How does an antibody hold a surface that is both charged and greasy? This site on the bacterial addiction module toxin RelE sets long, flexible arginines on helices and strands beside exposed hydrophobic side chains, and a binder must make up for the water it displaces from those charges.

Target sequence: MRIIARSTLREFWQLHADAEQPLKAWFQDVRNLKWTSPADIKAIYANASILPNNRVVFNIKGNNYRIIVHVRYDLGIVFIRFVGTHQEYDNIEATTI

Starting antibody Fv: VH: EVQLQESGPSLVKPSQTLSLTCSVTGDSITSGDWSWIRKFPGNKLEYMGYIDDEGVTDYHPSLKSRISITRDTSKNQYYLQLNSVTTEDTATYYCASTDELVWGAGTTVTVSS VL: DIVLTQSPATLSVTPGDSVSLSCRASQSVEEVLHWYQQKSHESPRLLIKYAYKLQSGIPSRFSGSGSGTDFTLSINSVETEDFGMYFCQQDILLPSTFGGGTKLEIK

Backbone model:
């Protein structure tokens, strides 16, 4: 998958140093994957939440951090809409972000 | 932090092959995507293509028959080869990081007899 | 290919004026549009990435807005160092494409 953008993750881990290695690992893994449906995601990321409007929520470093993505399966693109702490996530409308 | 520098000839004859080198410092070329972009006289910019972190390339359709982008990971360099050049290939050539959106200084190549 | 149309082609202003530069895409690029400044004999300098994200070291008088097909780079109170070429880039679909540029020049 093409991911837009790595810089969003880098800006976050510059403020949350313990997220750096988990986010880099997630980025590298997703870049090397091809998703054609939500089932492809759940097959690898059993703890990912599949939401309406092609949104997916990933847990990073256990339950410490979350990523909300918008997946364009037709383009092979993953848009990073949000990366933050679990508490910051609770204030976000994941289906529209 | 990431810096890019182009090198190669400033003059190439028509029908020859243009060969350029991009030297990357401050990051590994295996950790991102790397592109070639050229600027024609008159300030028109053209994206030429890229090589990704696994060495897979993608090229602008108009150049696909005569362009090659390769890399040497041990030298942290990647290369442009453009075959069968004409005077219309006269431009300033830039290498760039796709992820960081950082450009090299550019090198001007003139195609002339 | 996605065509980016920048307008105006040339913008002549006095230092202190506020200006807006337009970039219009032939189809939606969502927010994947970047703004660069290029002065004579220099490499392009990233000002704004992803439509609105001001880059570190870029003065706050620069701002970006828009999504989809219509994008604006704004400069509040132009300074003499701001004169030069400005261009937009989309990177949502390959091949990535650039606008024709706007020249900002002293009146």
């Amino acid at each position: 998958m093409r991911i837009i953008a790595r810089s969003t993750l880098r800006e976050f881990w510059q403020l949350h140093a313990d997220a750096e290695q988990p986010l880099k690992a997630w980025f590298q893994d997703v870049r090397n994957l091809k998703w054609t449906s939500p089932a492809d995601i759940k097959a690898i990321y059993a703890n990912a939440s599949i939401l309406p409007n092609n949104r997916v929520v990933f847990n990073i470093k256990g339950n410490n951090y979350r990523i909300i993505v918008h997946v364009r399966y037709d383009l092979g693109i993953v848009f990073i809409r949000f990366v933050g702490t679990h508490q910051e996530y609770d204030n976000i409308e994941a289906t529209t972000i | 932090e990431v810096q890019l520098q182009e090198s190669g000839p400033s003059l190439v004859k028509p029908s020859q092959t243009l060969s350029l080198t991009c030297s990357v410092t401050g990051d590994s070329i295996t950790s991102g995507d790397w592109s070639w972009i050229r600027k024609f006289p008159g300030n028109k910019l053209e994206y030429m293509g890229y090589i990704d972190d696994e060495g897979v390339t993608d090229y602008h359709p108009s150049l696909k028959s005569r362009i090659s982008i390769t890399r040497d990971t041990s030298k942290n360099q990647y290369y442009l080869q453009l075959n069968s050049v004409t005077t219309e290939d006269t431009a300033t050539y830039y290498c760039a990081s796709t992820d960081e959106l950082v450009w090299g200084a550019g090198t001007t190549v003139t195609v002339s007899s | 290919d996605i065509v980016l149309t920048q307008s105006p082609a040339t913008l002549s202003v006095t230092p202190g004026d506020s200006v807006s530069l337009s970039c219009r895409a032939s189809q939606s690029v969502e927010e994947v549009l970047h703004w660069y400044q290029q002065k004579s004999h220099e490499s392009p300098r990233l000002l704004i990435k992803y439509a609105y994200k001001l880059q570190s070291g870029i003065p706050s008088r620069f701002s970006g807005s828009g999504s989809g097909t219509d994008f604006t780079l704004s400069i509040n109170s132009v300074e003499t160092e701001d004169f030069g070429m400005y261009f937009c880039q989309q990177d949502i679909l390959l091949p990535s494409t650039f606008g024709g540029g706007t020249k900002l020049e002293i009146k």

Every effect comes from comparing modelled complexes, so structures and outcomes alike are computed, not measured. Binder residues are marked VH or VL, and unmarked residues are the target's. Numbering is sequential along each chain. The starting design is the first lead, and substitutions carry forward only when a variant replaces the current lead.

## Step 1: VH 33, VL 31 and 32

VH D33 forms a salt bridge with R31, VL E31 pairs with R81, and VL V32 rests on I4 and F79. Would VH D33T, VL E31D and VL V32F strengthen the grip?

Prediction: No, they weaken it greatly. No reliable pose emerges, so the contacts cannot show which substitution is responsible.

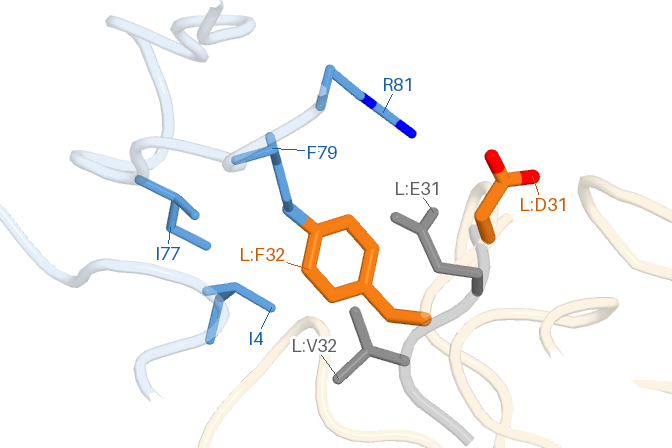
VL V32F and VL E31D near I4, F79 and R81, with old side chains gray, new ones orange and target residues blue. Here and below, any dashes link polar atoms that lie close in one sampled model; only those that persist from model to model count as bonds in the text.

## Step 2: VL 50 and 92

VL Y50 lies against I4 and A5, and VL I92 has a backbone hydrogen bond with R2. Will a variant with VL Y50W and VL I92L bind worse?

Prediction: Yes, worse. Its placement is too uncertain to reveal why.

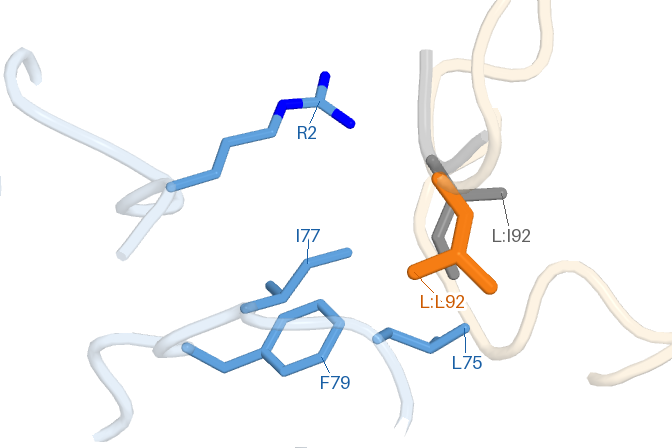
VL I92L near R2, L75, I77 and F79.

## Step 3: VL 30 and 92

VL E30 pairs with R72 and R81 and touches F79, while VL I92 bonds to R2. Are VL E30D and VL I92L worth making?

Prediction: Probably, yes. A gain in binding is expected, and this becomes the current lead. VL D30 keeps only the R72 bridge, and VL K49 loses its hydrogen bond to S7. VL L92 retains the R2 bond and reaches L75 and I77, a hydrophobic burial that may offset those losses.

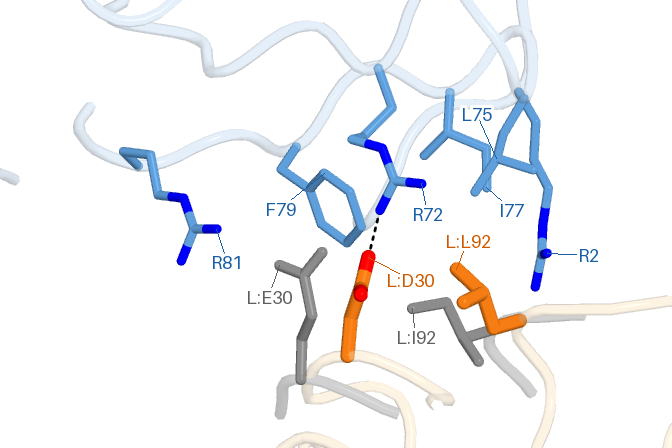
VL I92L and VL E30D near R2, R72, L75, I77 and R81.

## Step 4: VH 52, VL 31 and 92

VH D52 grazes R31, VL E31 pairs with R81, and VL L92 contacts R2, L75 and I77. Do VH D52Y, VL E31Q and VL L92Y make a stronger binder?

Prediction: No, a far weaker one. Lost charge or aromatic bulk could be the cause, but there is no dependable pose to check.

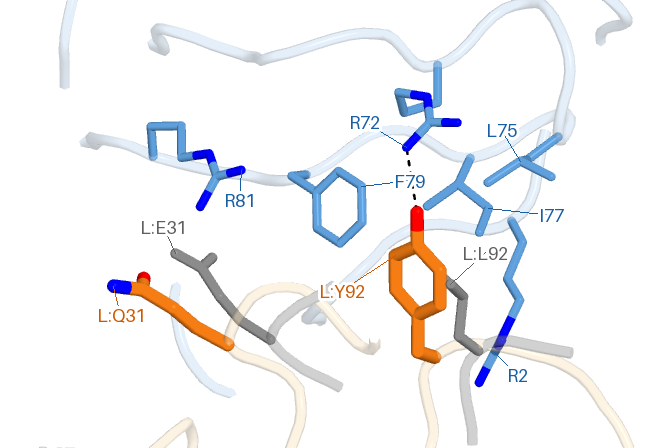
VL L92Y and VL E31Q near R2, L75, I77 and R81.

## Step 5: VH 27 and 31, VL 92

VH D27 pairs with R6, which VH S31 brushes, and VL L92 covers L75 and I77. Would VH D27T, VH S31F and VL L92V tighten the grip?

Prediction: No, they loosen it. VH F31 nestles against R6, W13, K24 and F27, but VH T27 loses the bridge and VL V92 keeps only its R2 bond. The new packing apparently cannot repay the losses.

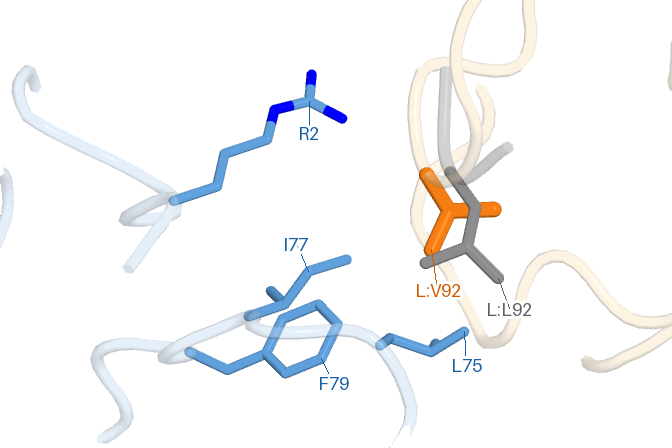
VL L92V near R2, L75, I77 and F79.

## Step 6: VL 32 and 91

VL V32 touches I4 and F79, and VL D91 holds R2 by a salt bridge and a backbone hydrogen bond. Will VL V32L with VL D91E bind worse?

Prediction: No, about equally, so the current lead stays. VL L32 keeps the same partners, while VL E91 loses the bridge. Gains elsewhere, including a hydrogen bond from VH E54 to Q28, may compensate.

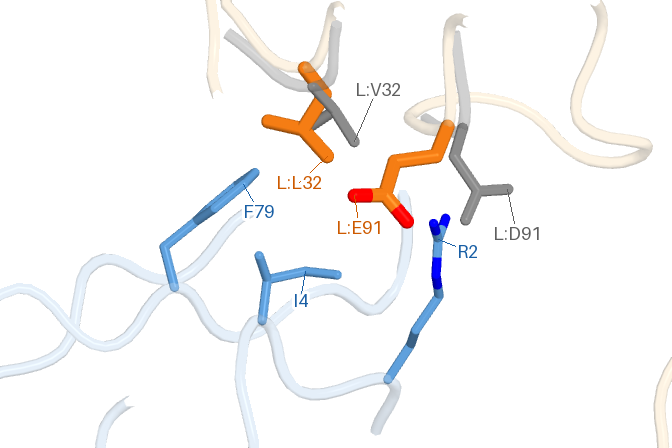
VL V32L and VL D91E near R2, I4 and F79.

## Step 7: VH 31, VL 32 and 50

VH S31 skims R6, VL V32 meets I4 and F79, and VL Y50 covers I4 and A5. Are VH S31T, VL V32P and VL Y50R worthwhile?

Prediction: Probably not; binding is expected to fall. VH T31 gains backbone hydrogen bonds with R6 and R10, but VL P32 loses F79 and VL R50 only grazes the target. Poorer hydrophobic packing is a plausible cause.

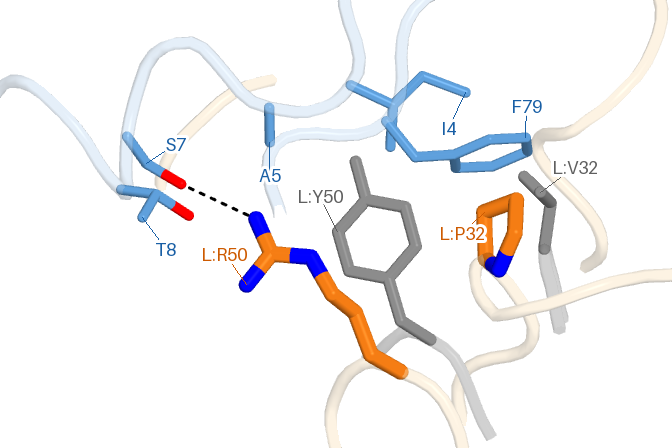
VL Y50R and VL V32P near I4, A5, S7, T8 and F79.

## Step 8: VH 31 and 52, VL 33

VH S31 and VH D52 lightly touch R6 and R31 respectively, and VL L33 has no lasting target contact. Do VH S31N, VH D52Q and VL L33V make a stronger binder?

Prediction: Yes, stronger, and it becomes the current lead. VH N31 makes backbone hydrogen bonds with R6 and R10, while VH Q52 and VL V33 gain no contacts. VL L92 adds F79, though VL V32 loses I4 and VL K49 loses E11. The new bonds may help, but no substitution can be credited alone.

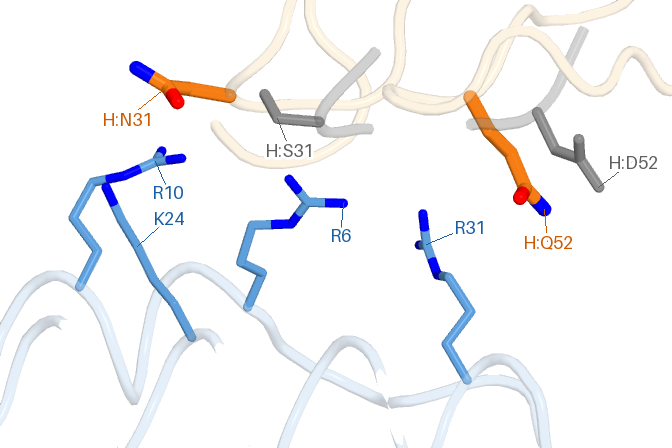
VH S31N and VH D52Q near R6, R10, K24 and R31.

## Step 9: VH 99 and VL 93

VH D99 lies against R6 in a salt bridge, and VL L93 touches L75. Would VH D99G and VL L93V strengthen the grip?

Prediction: No, they weaken it sharply. Neither smaller residue keeps its partner, and VH D33 and VH D53 also lose bridges to R6. Leaving that arginine short of countercharge is probably costly.

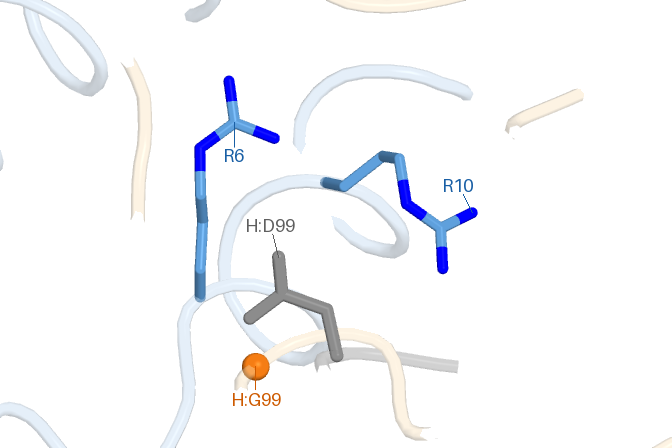
VH D99G near R6 and R10.

## Step 10: VL 94

VL L94 rests against R2. Is the VL L94F variant going to bind worse?

Prediction: Yes, worse. The ring finds no stable contact, suggesting that leucine fits better beside this arginine.

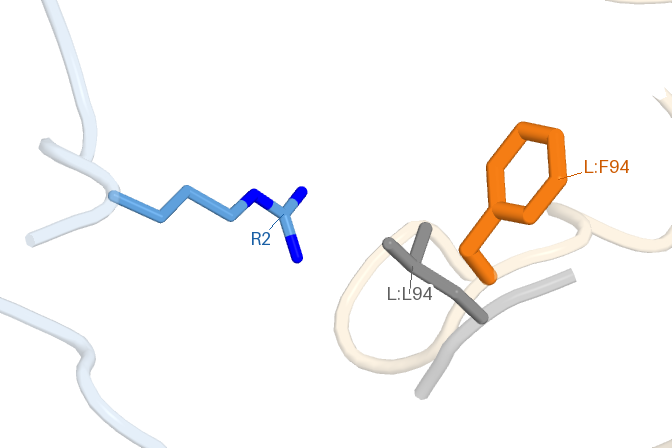
VL L94F near R2.

## Step 11: VL 92

VL L92 bonds to R2 and covers L75, I77 and F79. Is restoring isoleucine with VL L92I worth it?

Prediction: Not for binding; little change is expected, and leucine stays. VL I92 keeps all those partners but F79, so either isomer seems adequate. This hints that VL E30D mattered in step 3, although the background has since changed.

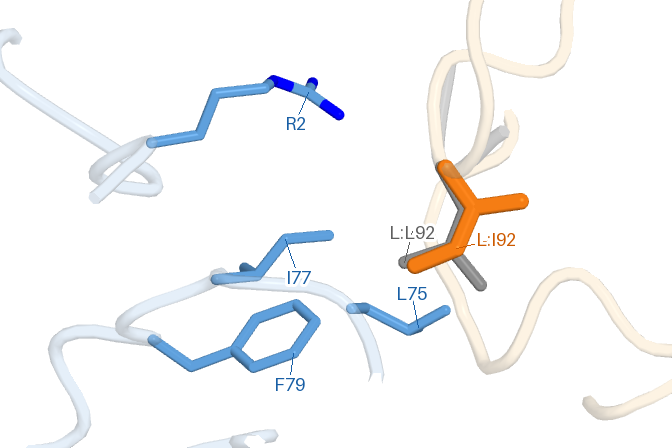
VL L92I near R2, L75, I77 and F79.

## Step 12: VH 32

VH G32 makes only glancing contact with R6. Is the VH G32N variant a stronger binder?

Prediction: Yes, stronger, making it the current lead. VH N32 merely brushes R6 and R10, and VH N31 loses its R6 bond, but VH D99 gains a bridge to R10. The benefit may be indirect, through positioning that aspartate.

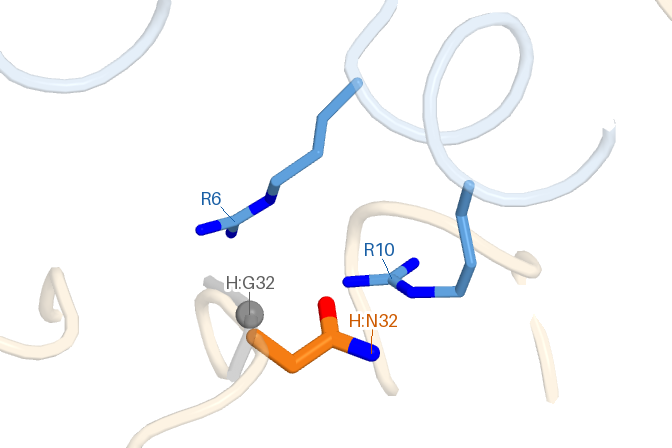
VH G32N near R6 and R10.

## Step 13: VL 92 and 94

VL L92 covers L75, I77 and F79, and VL L94 leans on R2. Would VL L92S and VL L94W improve the grip?

Prediction: No, it becomes much weaker. VL S92 retains only the backbone bond with R2, and VL W94 has no settled partner. Lost nonpolar packing is the likely cost.

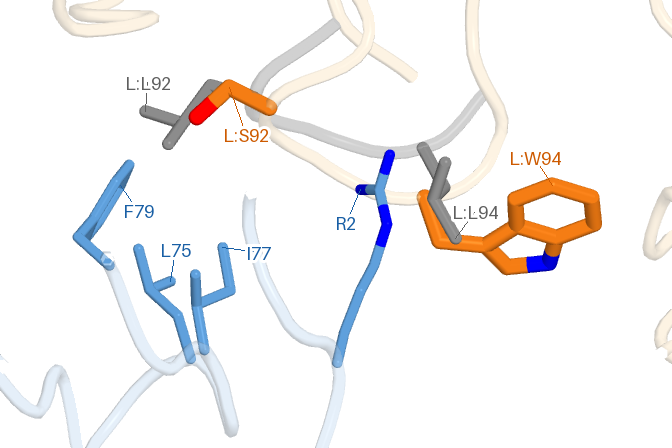
VL L92S and VL L94W near R2, L75, I77 and F79.

## Step 14: VL 30

VL D30 forms a salt bridge with R72. Will the VL D30R variant bind worse?

Prediction: Yes, far worse. VL R30 touches F79 but brings positive charge close to R72 and R81, probably turning attraction into repulsion.

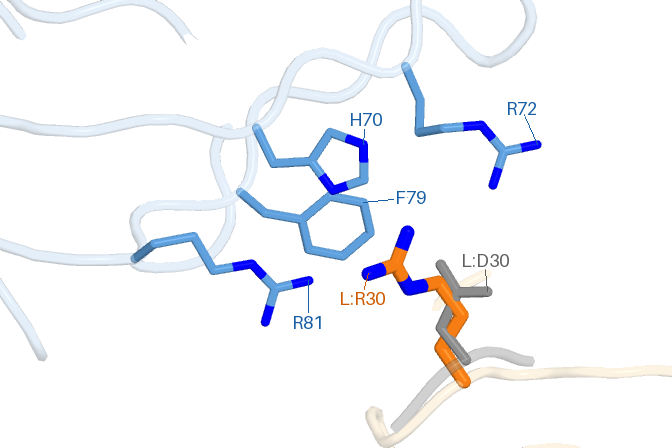
VL D30R near H70, R72, F79 and R81.

## Step 15: VH 53 and VL 30

VH D53 pairs with R31, and VL D30 with R72. Are VH D53P and VL D30S worth making?

Prediction: Probably not; binding is expected to fall steeply. Neither replacement holds on to the target. The missing salt bridges likely matter, though proline could also distort its loop.

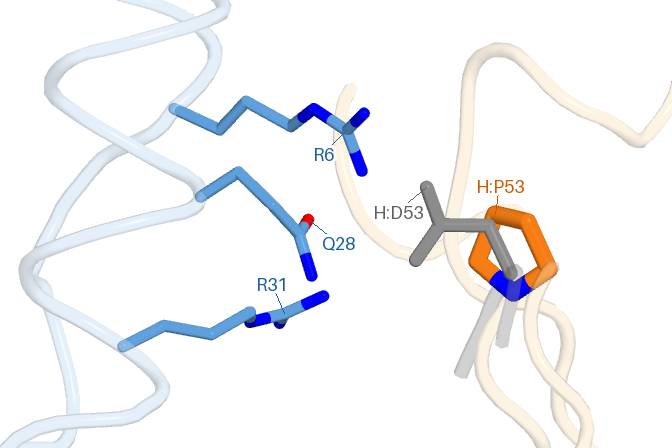
VH D53P near R6, Q28 and R31.

## Step 16: VH 99

VH D99 bridges R6 and R10. Is the VH D99H variant a stronger binder?

Prediction: No, a much weaker one. Histidine still lies against R6, but the bridges vanish, as does the one from VH D33 to R6. Filling the space seems no substitute for negative charge.

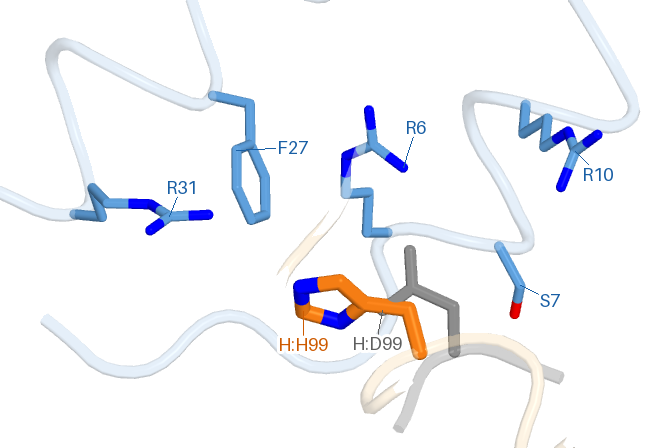
VH D99H near R6, S7, R10, F27 and R31.

## Step 17: VH 32 and VL 91

VH N32 skims R6 and R10, and VL D91 pairs with R2. Will VH N32S with VL D91K bind worse?

Prediction: Yes, much worse. VL K91 keeps the backbone bond with R2 but cannot form the salt bridge, and VH D99 loses its bridges to R6 and R10. Either disruption could contribute.

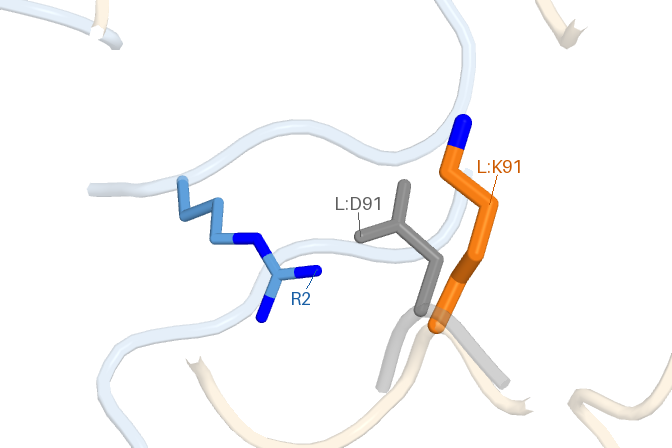
VL D91K near R2.

## Step 18: VH 32, 52 and 58

VH N32 brushes R6 and R10, VH Q52 rests on R31, and VH D58 has no regular target partner. Would VH N32G, VH Q52D and VH D58N make binding worse?

Prediction: Yes, far worse. VH D52 gains a bridge to R31, yet VH D99 loses its bridge to R10 and VL L94 leaves R2. This fits a supporting role for VH N32, though the substitutions' effects cannot be separated.

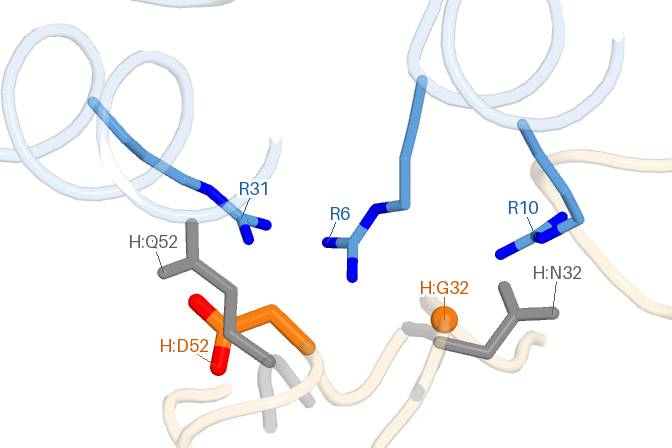
VH Q52D and VH N32G near R6, R10 and R31.

## What this target wants

The best design is the lead from step 12, predicted to bind far better than the start. It carries VH S31N, VH G32N, VH D52Q, VL E30D, VL L33V and VL I92L.

Final sequence: VH: EVQLQESGPSLVKPSQTLSLTCSVTGDSITNNDWSWIRKFPGNKLEYMGYIQDEGVTDYHPSLKSRISITRDTSKNQYYLQLNSVTTEDTATYYCASTDELVWGAGTTVTVSS VL: DIVLTQSPATLSVTPGDSVSLSCRASQSVDEVVHWYQQKSHESPRLLIKYAYKLQSGIPSRFSGSGSGTDFTLSINSVETEDFGMYFCQQDLLLPSTFGGGTKLEIK

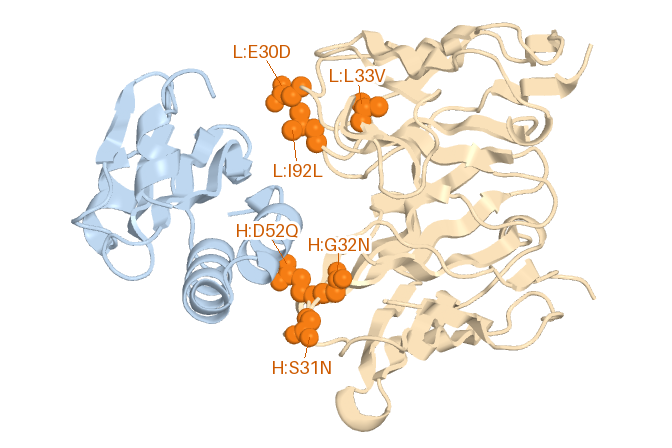
The final complex, with the target pale blue, the binder pale orange and side chains that differ from the start as orange spheres.

The predictions favor carboxylates placed against the arginines: VH D99 with R6 and R10, VH E100 with R10, VH D33 with R6 and R31, VH D53 with R31, VL D30 with R72, and VL D91 with R2. Placement seems to count more than total charge, since the favored design has neutral glutamine at VH 52. It also has asparagines at VH 31 and VH 32, the first in a backbone bond with R10 and the second apparently supporting VH D99.

Beside the charges, the predictions favor fitted nonpolar contacts: leucine or isoleucine at VL 92 over L75 and I77, VL L93 on L75, VL L94 against R2, an aliphatic residue such as VL V32 on F79, and VL Y50 over I4 and A5. They disfavor removing or reversing the paired acidic charges, shrinking VL 92, and putting large aromatic rings at VL 94.